Q: The target is a thioredoxin domain-containing protein: MKKITSPAEFQVSIQSSNLIVAVFKADWCSDCKFIDPFMPEVEAKYEGRLTLIEVDVDQVGDVSQEQNILGIPSFVAYTDGRELVRFVNKLRKSREEIEDFLNKALDVYHTLHDTPETRDTL

The starting minibinder is: GREYVEELLEVLMENFFRKGGRHTEGEAEEVRRAIREILEEALREGYSNKELYRLFLALMYKIHRYFEENPDSFDVEEFIRILRER

Computed backbone of the complex, before any changes:
């Protein structure tokens, strides 16, 4: 999973026309450690459909504050510099819940890209 | 601002309850009061929301670390002392 190391790198990453999912985490977070063993398999499963990026809230705290991240781990989906959906309302997230969120993000993303008349909506 | 402080306080207390072991109702109220005092003092000192967020992360770190190191015990006075450290 690509680590974001600056606010500028974060902004560049979310400007992509691809589906970008940011994972907000910290090294001291036990709920983050809970997901770490299975996240490589999740990333591999969704390869080519979306890109996961990692945002450390301690290293890039201005990003986390600006995105109003109050619980970790949190997942926020972006495309074209715009937020689509987020999964932030639980601390411990199961693999099934994370994949359900990723599938929802894909559905929203494809709806935007499969409807030519709405492609330029903010 | 004050509204942001209340939001941060509630999240910190949710993490305390979720990560914490056994404690009394009185001990939980001591913790809430201590965290509120820390955040309110920062607000009186003119902390911006960015500065309050950094303080929030520091407090969150201390909550998680304490209970990782003390999974079966809770000493409210020691915990509050740790929260108040710089």

A: All structures and binding effects here are inferred by computation, not measured.

Q: The first trial is N15D, where the binder's Asn15 grazes the target's Leu91. Does binding survive intact?

A: Yes, it is predicted intact, and the start remains the reference, the design to beat. Asp15 rests against Leu91 but nears the target's Asp31, so repulsion may offset the closer fit.

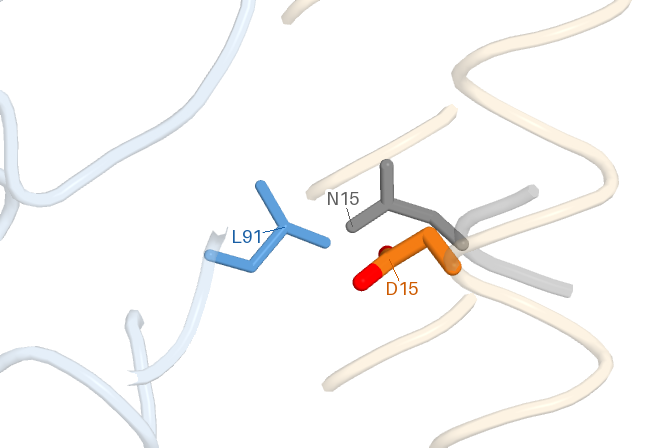
N15D beside target Leu91, with the old side chain gray, the new one orange and target residues blue. Only one of the repeated predictions is pictured each time, with dashes for its possible hydrogen bonds; the text follows the consensus of the predictions, so the two can differ.

Q: Binder Leu57 and Met60 lie against target Val57 and Trp28, respectively. Quick check on L57E with M60E: gain, loss, or wash?

A: A large predicted loss, with no reliable bound arrangement. Burying charges against nonpolar side chains is probably costly, though neither change can be blamed alone.

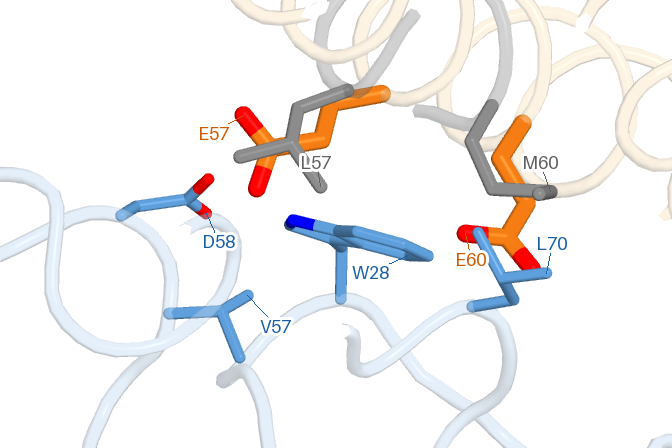
L57E and M60E with target Trp28, Val57, Asp58 and Leu70.

Q: Binder Glu68 forms a salt bridge with target Lys33. Claim: E68D binds better than the reference. Agree or disagree?

A: Disagree; it is predicted about equal. The shorter aspartate loses the bridge and only brushes target Trp28 and Ser30, suggesting that the bridge adds little.

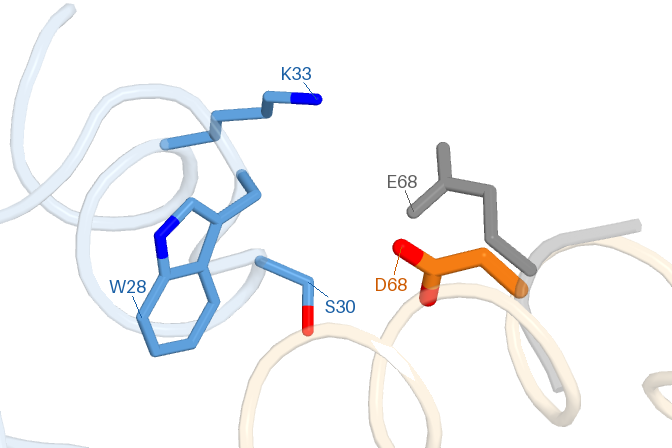
E68D with target Trp28, Ser30 and Lys33.

Q: Binder Tyr53 contacts target Ser64, Gln65 and Leu70 and hydrogen-bonds to the Ile69 backbone; binder Phe56 also meets Leu70. How do Y53D and F56Y together affect the bound state?

A: The modelled bound state is greatly destabilised, and the binder's placement becomes uncertain. Losing the tyrosine ring, adding a hydroxyl beside Leu70, or both could be responsible.

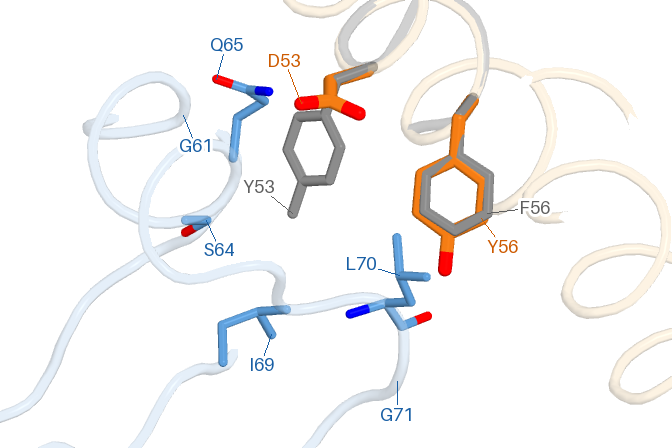
Y53D and F56Y laid onto the reference pose, near target Ser64, Gln65, Ile69 and Leu70.

Q: Y53S replaces that same tyrosine, and H64L a histidine resting on target Trp28. Should I prioritize this pair?

A: No, predicted binding falls. The binder sits differently, with its Ser53 hydrogen-bonding to target Gln65 and its Leu64 meeting target Leu91. The original rings may help set its orientation.

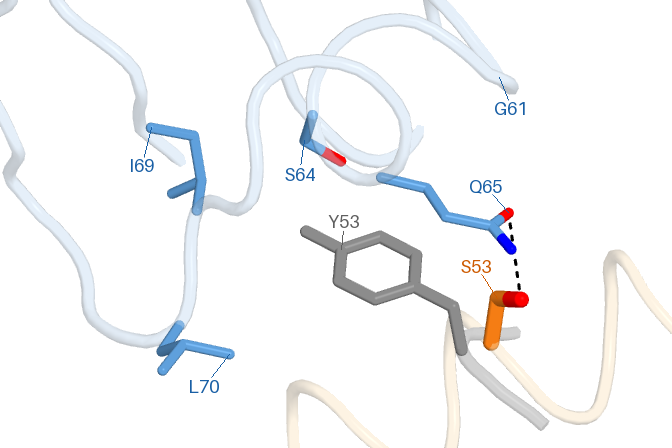
Y53S with target Ser64, Gln65, Ile69 and Leu70.

Q: Binder Glu7 leans on target Leu70. Would E7I make a stronger or weaker binder?

A: Neither; the prediction is comparable. Ile7 hardly reaches Leu70 and binder Tyr53 loses touch with it, while binder Lys50 meets target Asp62. A nonpolar side chain seems to find little to cover here.

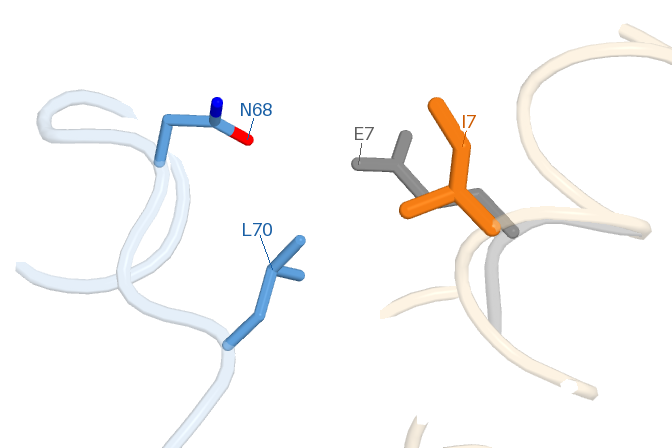
E7I with target Asn68 and Leu70.

Q: Binder Tyr4 skims target Gln65 and Leu70, and binder Met60 covers target Trp28. Does binding survive Y4L with M60V?

A: No, it is predicted to weaken sharply, leaving no dependable pose. Valine may be too short to replace methionine against Trp28, but Y4L could also contribute.

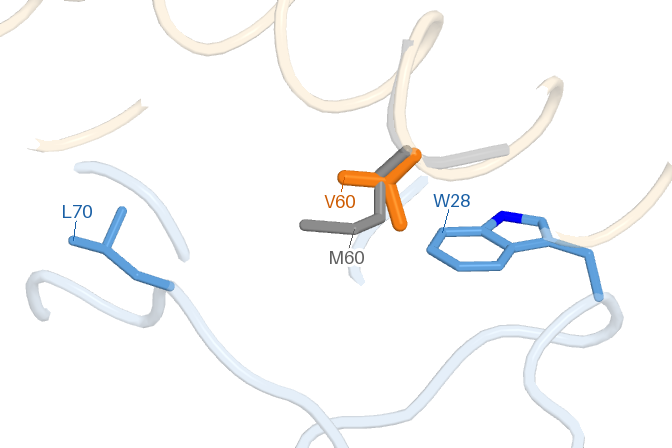
M60V laid onto the reference pose, with target Trp28 and Leu70.

Q: Y4E alters that lightly engaged tyrosine, and V11N a valine against target Leu70. Together, gain, loss, or wash?

A: A predicted wash. Glu4 makes no lasting contact, while Asn11 still meets Leu70. Neither original side chain appears essential.

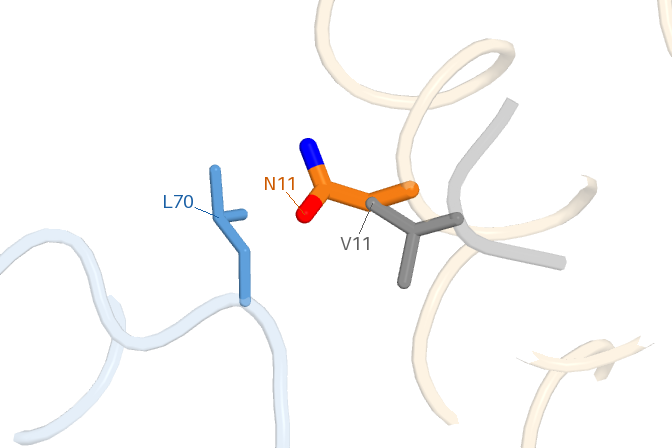
V11N beside target Leu70.

Q: N15D returns near target Leu91, now with Y61R, replacing a tyrosine on target Trp28. Claim: this variant beats the reference. Agree or disagree?

A: Agree, it is predicted to bind better and becomes the reference. Arg61 lies on Trp28, and Asp15 on Leu91, still near target Asp31. Binder Lys50, Tyr53 and Met60 gain contacts with target Asp62, Ile69 and Ile72, respectively. A positive arginine can suit an aromatic face, and N15D alone is neutral, so Y61R or the combination probably helps.

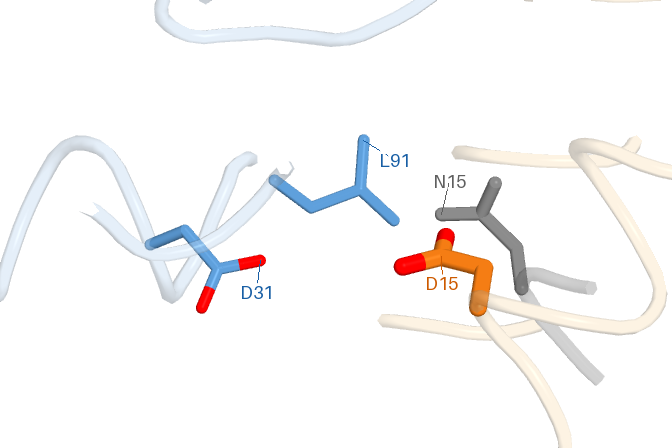
N15D with target Asp31 and Leu91.

Q: Binder Leu8 grazes target Leu70; binder His64 now contacts target Trp28 and Cys29 and hydrogen-bonds to the Ser30 backbone. How would you characterise L8F with H64Y?

A: The computed stability is essentially unaltered, so neither is kept. Phe8 settles against Leu70, while Tyr64 keeps the packing and bonds to target Asp31 instead. Binder Tyr53 loses some packing and binder Lys50 a salt bridge, perhaps cancelling any gain.

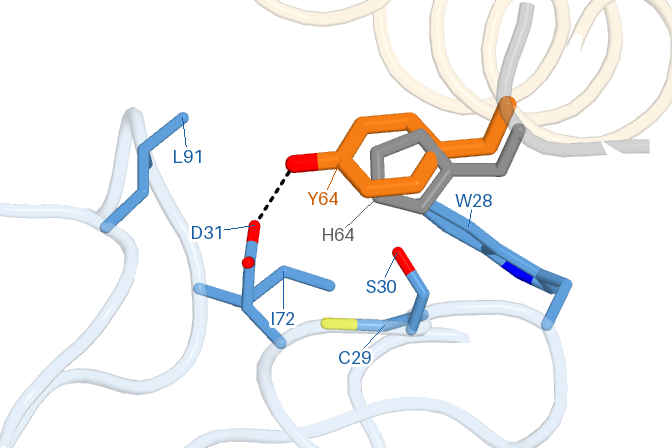
H64Y with target Trp28, Cys29, Ser30 and Asp31.

Q: Y53G and H64N replace the rings bonded to the target backbone at Ile69 and Ser30. Should I prioritize them?

A: No, expected binding falls. Asn64 retains the Trp28 contact and bonds to Ser30, but Gly53 scarcely reaches target Gln65, and binder Arg18 leaves target Leu91. The missing tyrosine seems the likelier cause.

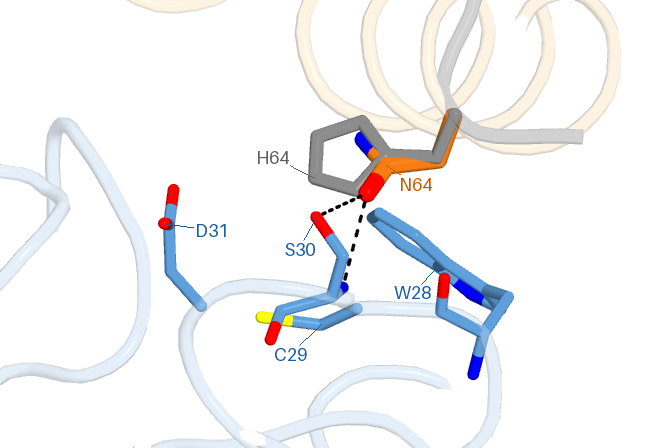
H64N with target Trp28, Cys29, Ser30 and Asp31.

Q: Binder Lys50 forms salt bridges with target Asp62 and Glu66. Is K50R stronger or weaker?

A: Neither; predicted binding is comparable, and lysine stays. Arginine keeps both bridges and the packing against Asp62, as its similar charge and reach would suggest.

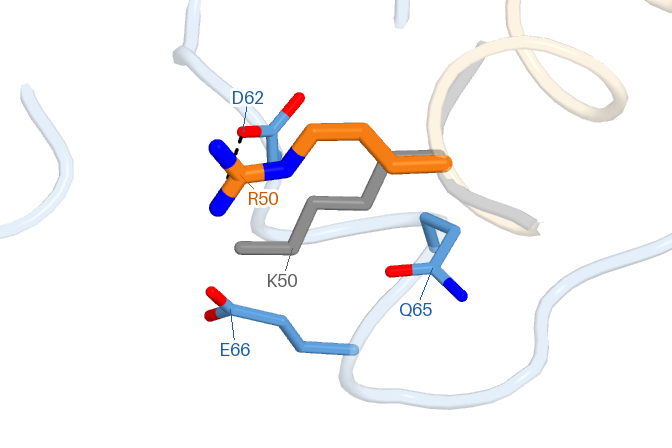
K50R with target Asp62, Gln65 and Glu66.

Q: Binder Arg18 rests on target Leu91, and binder Tyr53 bonds to target Ile69. Does binding survive R18M with Y53F?

A: No, it weakens in the prediction. Met18 only brushes target Leu91 and Arg92. Phe53 still meets target Ser64 and Gln65 but has no hydroxyl for the backbone bond, and binder Lys50 loses its bridge to target Asp62. Any of these losses could matter.

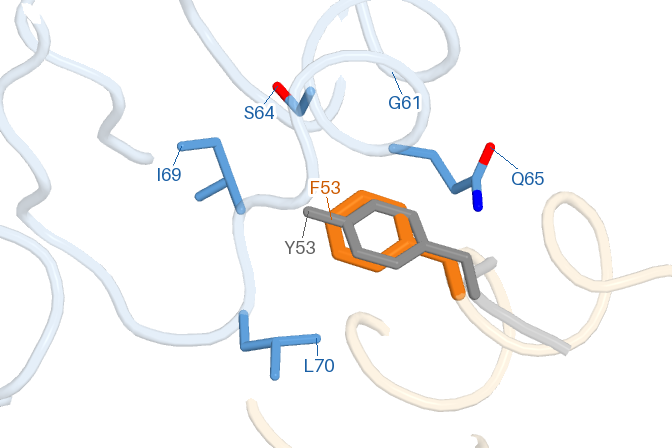
Y53F with target Ser64, Gln65, Ile69 and Leu70.

Q: V11A trims the valine on target Leu70, and K50L removes the charge paired with target Asp62 and Glu66. Together, gain, loss, or wash?

A: A predicted gain, and both enter the reference. Leu50 lies against target Asp62 and Gln65, while Ala11 just reaches Leu70. The salt bridges from binder positions 50 and 54 disappear. Leucine may be cheaper to bury than lysine, but the contacts do not clearly explain the gain, and neither change is tested alone.

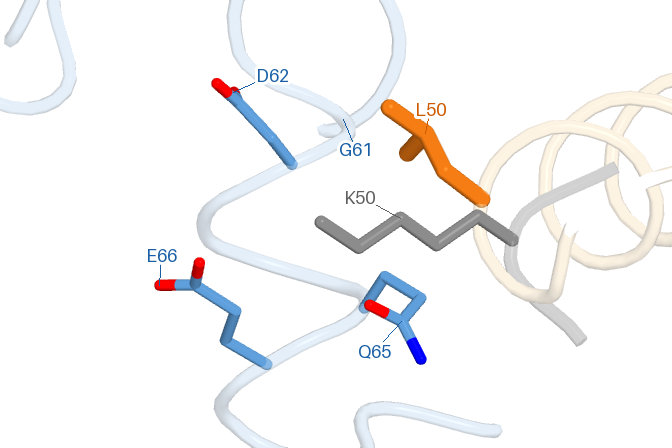
K50L with target Gly61, Asp62, Gln65 and Glu66.

Q: Binder Asn49 skims target Gln65; binder Tyr53 still holds target Ser64, Gln65 and the Ile69 backbone. Claim: N49T with Y53V binds better. Agree or disagree?

A: Disagree; it is predicted to bind far worse. Thr49 has no stable contact. Val53 touches target Gln65 and Leu70 but cannot supply the hydrogen bond, a loss that new contacts elsewhere apparently fail to repay.

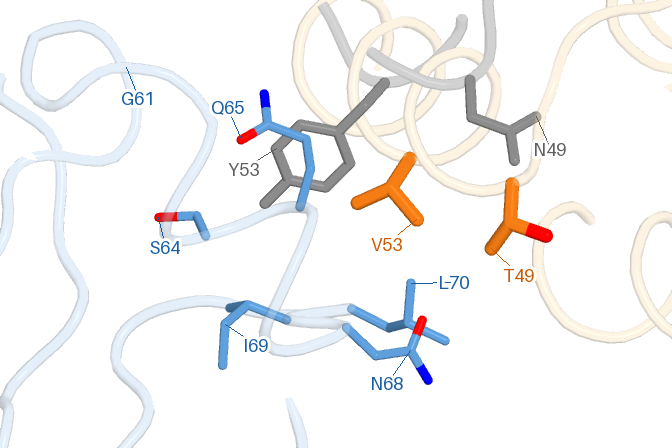
Y53V and N49T with target Ser64, Gln65, Ile69 and Leu70.

Q: Y53Q alone puts a polar amide in place of that backbone-bonded ring. What is its impact on the bound state?

A: The modelled bound state is severely destabilised, with no trustworthy pose. This isolates the tyrosine: glutamine can form hydrogen bonds too, but probably lacks the reach and rigid, flat surface needed.

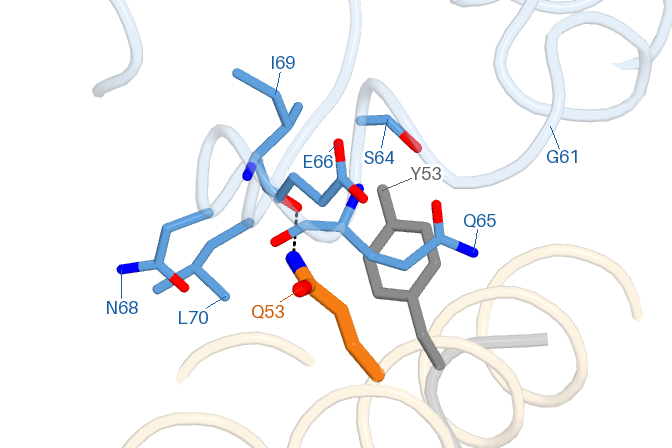
Y53Q with target Ser64, Gln65, Ile69 and Leu70.

Q: In the present reference, binder Glu68 has no persistent target contact. Should I prioritize E68D here?

A: Yes, predicted binding rises, and the change is kept. Asp68 hydrogen-bonds to target Ser30, while binder Ala11 and Lys19 settle against target Leu70 and Leu91, respectively. The same change is neutral in the starting design, perhaps because there it sacrifices a salt bridge without gaining this bond.

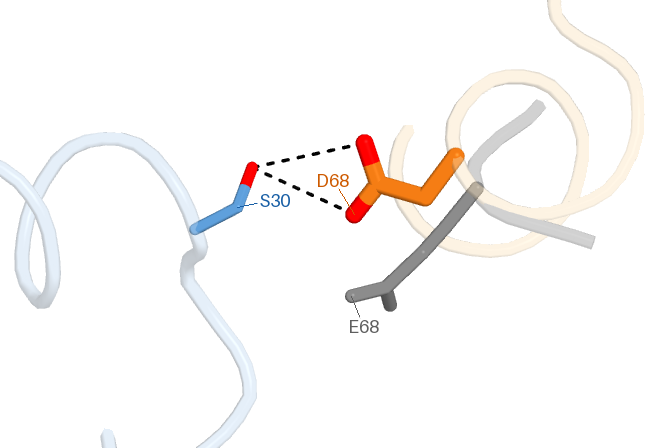
E68D beside target Ser30.

Q: Which design is best overall?

A: The one carrying V11A, N15D, K50L, Y61R and E68D, predicted to bind far better than the start, with a confidently modelled interface: GREYVEELLEALMEDFFRKGGRHTEGEAEEVRRAIREILEEALREGYSNLELYRLFLALMRKIHRYFDENPDSFDVEEFIRILRER

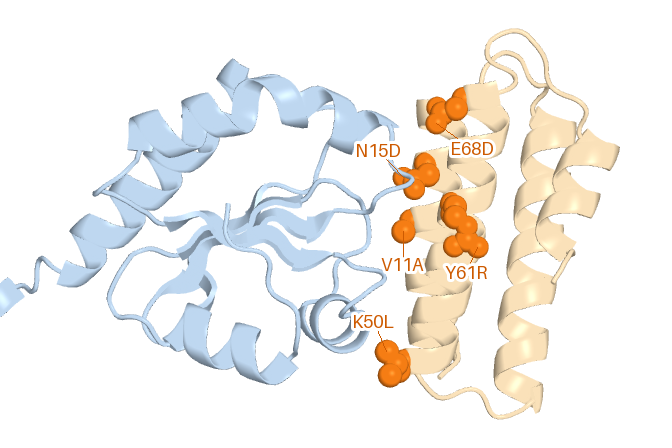
The final complex, with the target pale blue, the binder pale orange and side chains that differ from the start as orange spheres.

Q: What does this target want from a binder?

A: The predictions most clearly favor tyrosine at binder position 53, its ring against target Ser64 and Gln65 and its hydroxyl bonded to the Ile69 backbone. Every variant replacing it fares worse. Along the same third helix, they favor nonpolar Phe56, Leu57 and Met60 against target Leu70, Val57 and Trp28, respectively, though that evidence comes from paired changes.

The best design also sets binder Arg61 and His64 against Trp28, binder Leu50 against target Asp62 and Gln65, and a short aspartate at 68 beside target Ser30. Its first helix appears more tolerant: positions 7 and 11 accept different side chains near Leu70. Binder Asp15, Arg18 and Lys19 gather around target Leu91, with Lys19 also pairing with target Asp31.

The predictions argue against replacing Tyr53, putting acids at both 57 and 60, or combining M60V with Y4L. They also discourage protecting every salt bridge, since those from binder positions 50, 54 and 68 appear dispensable.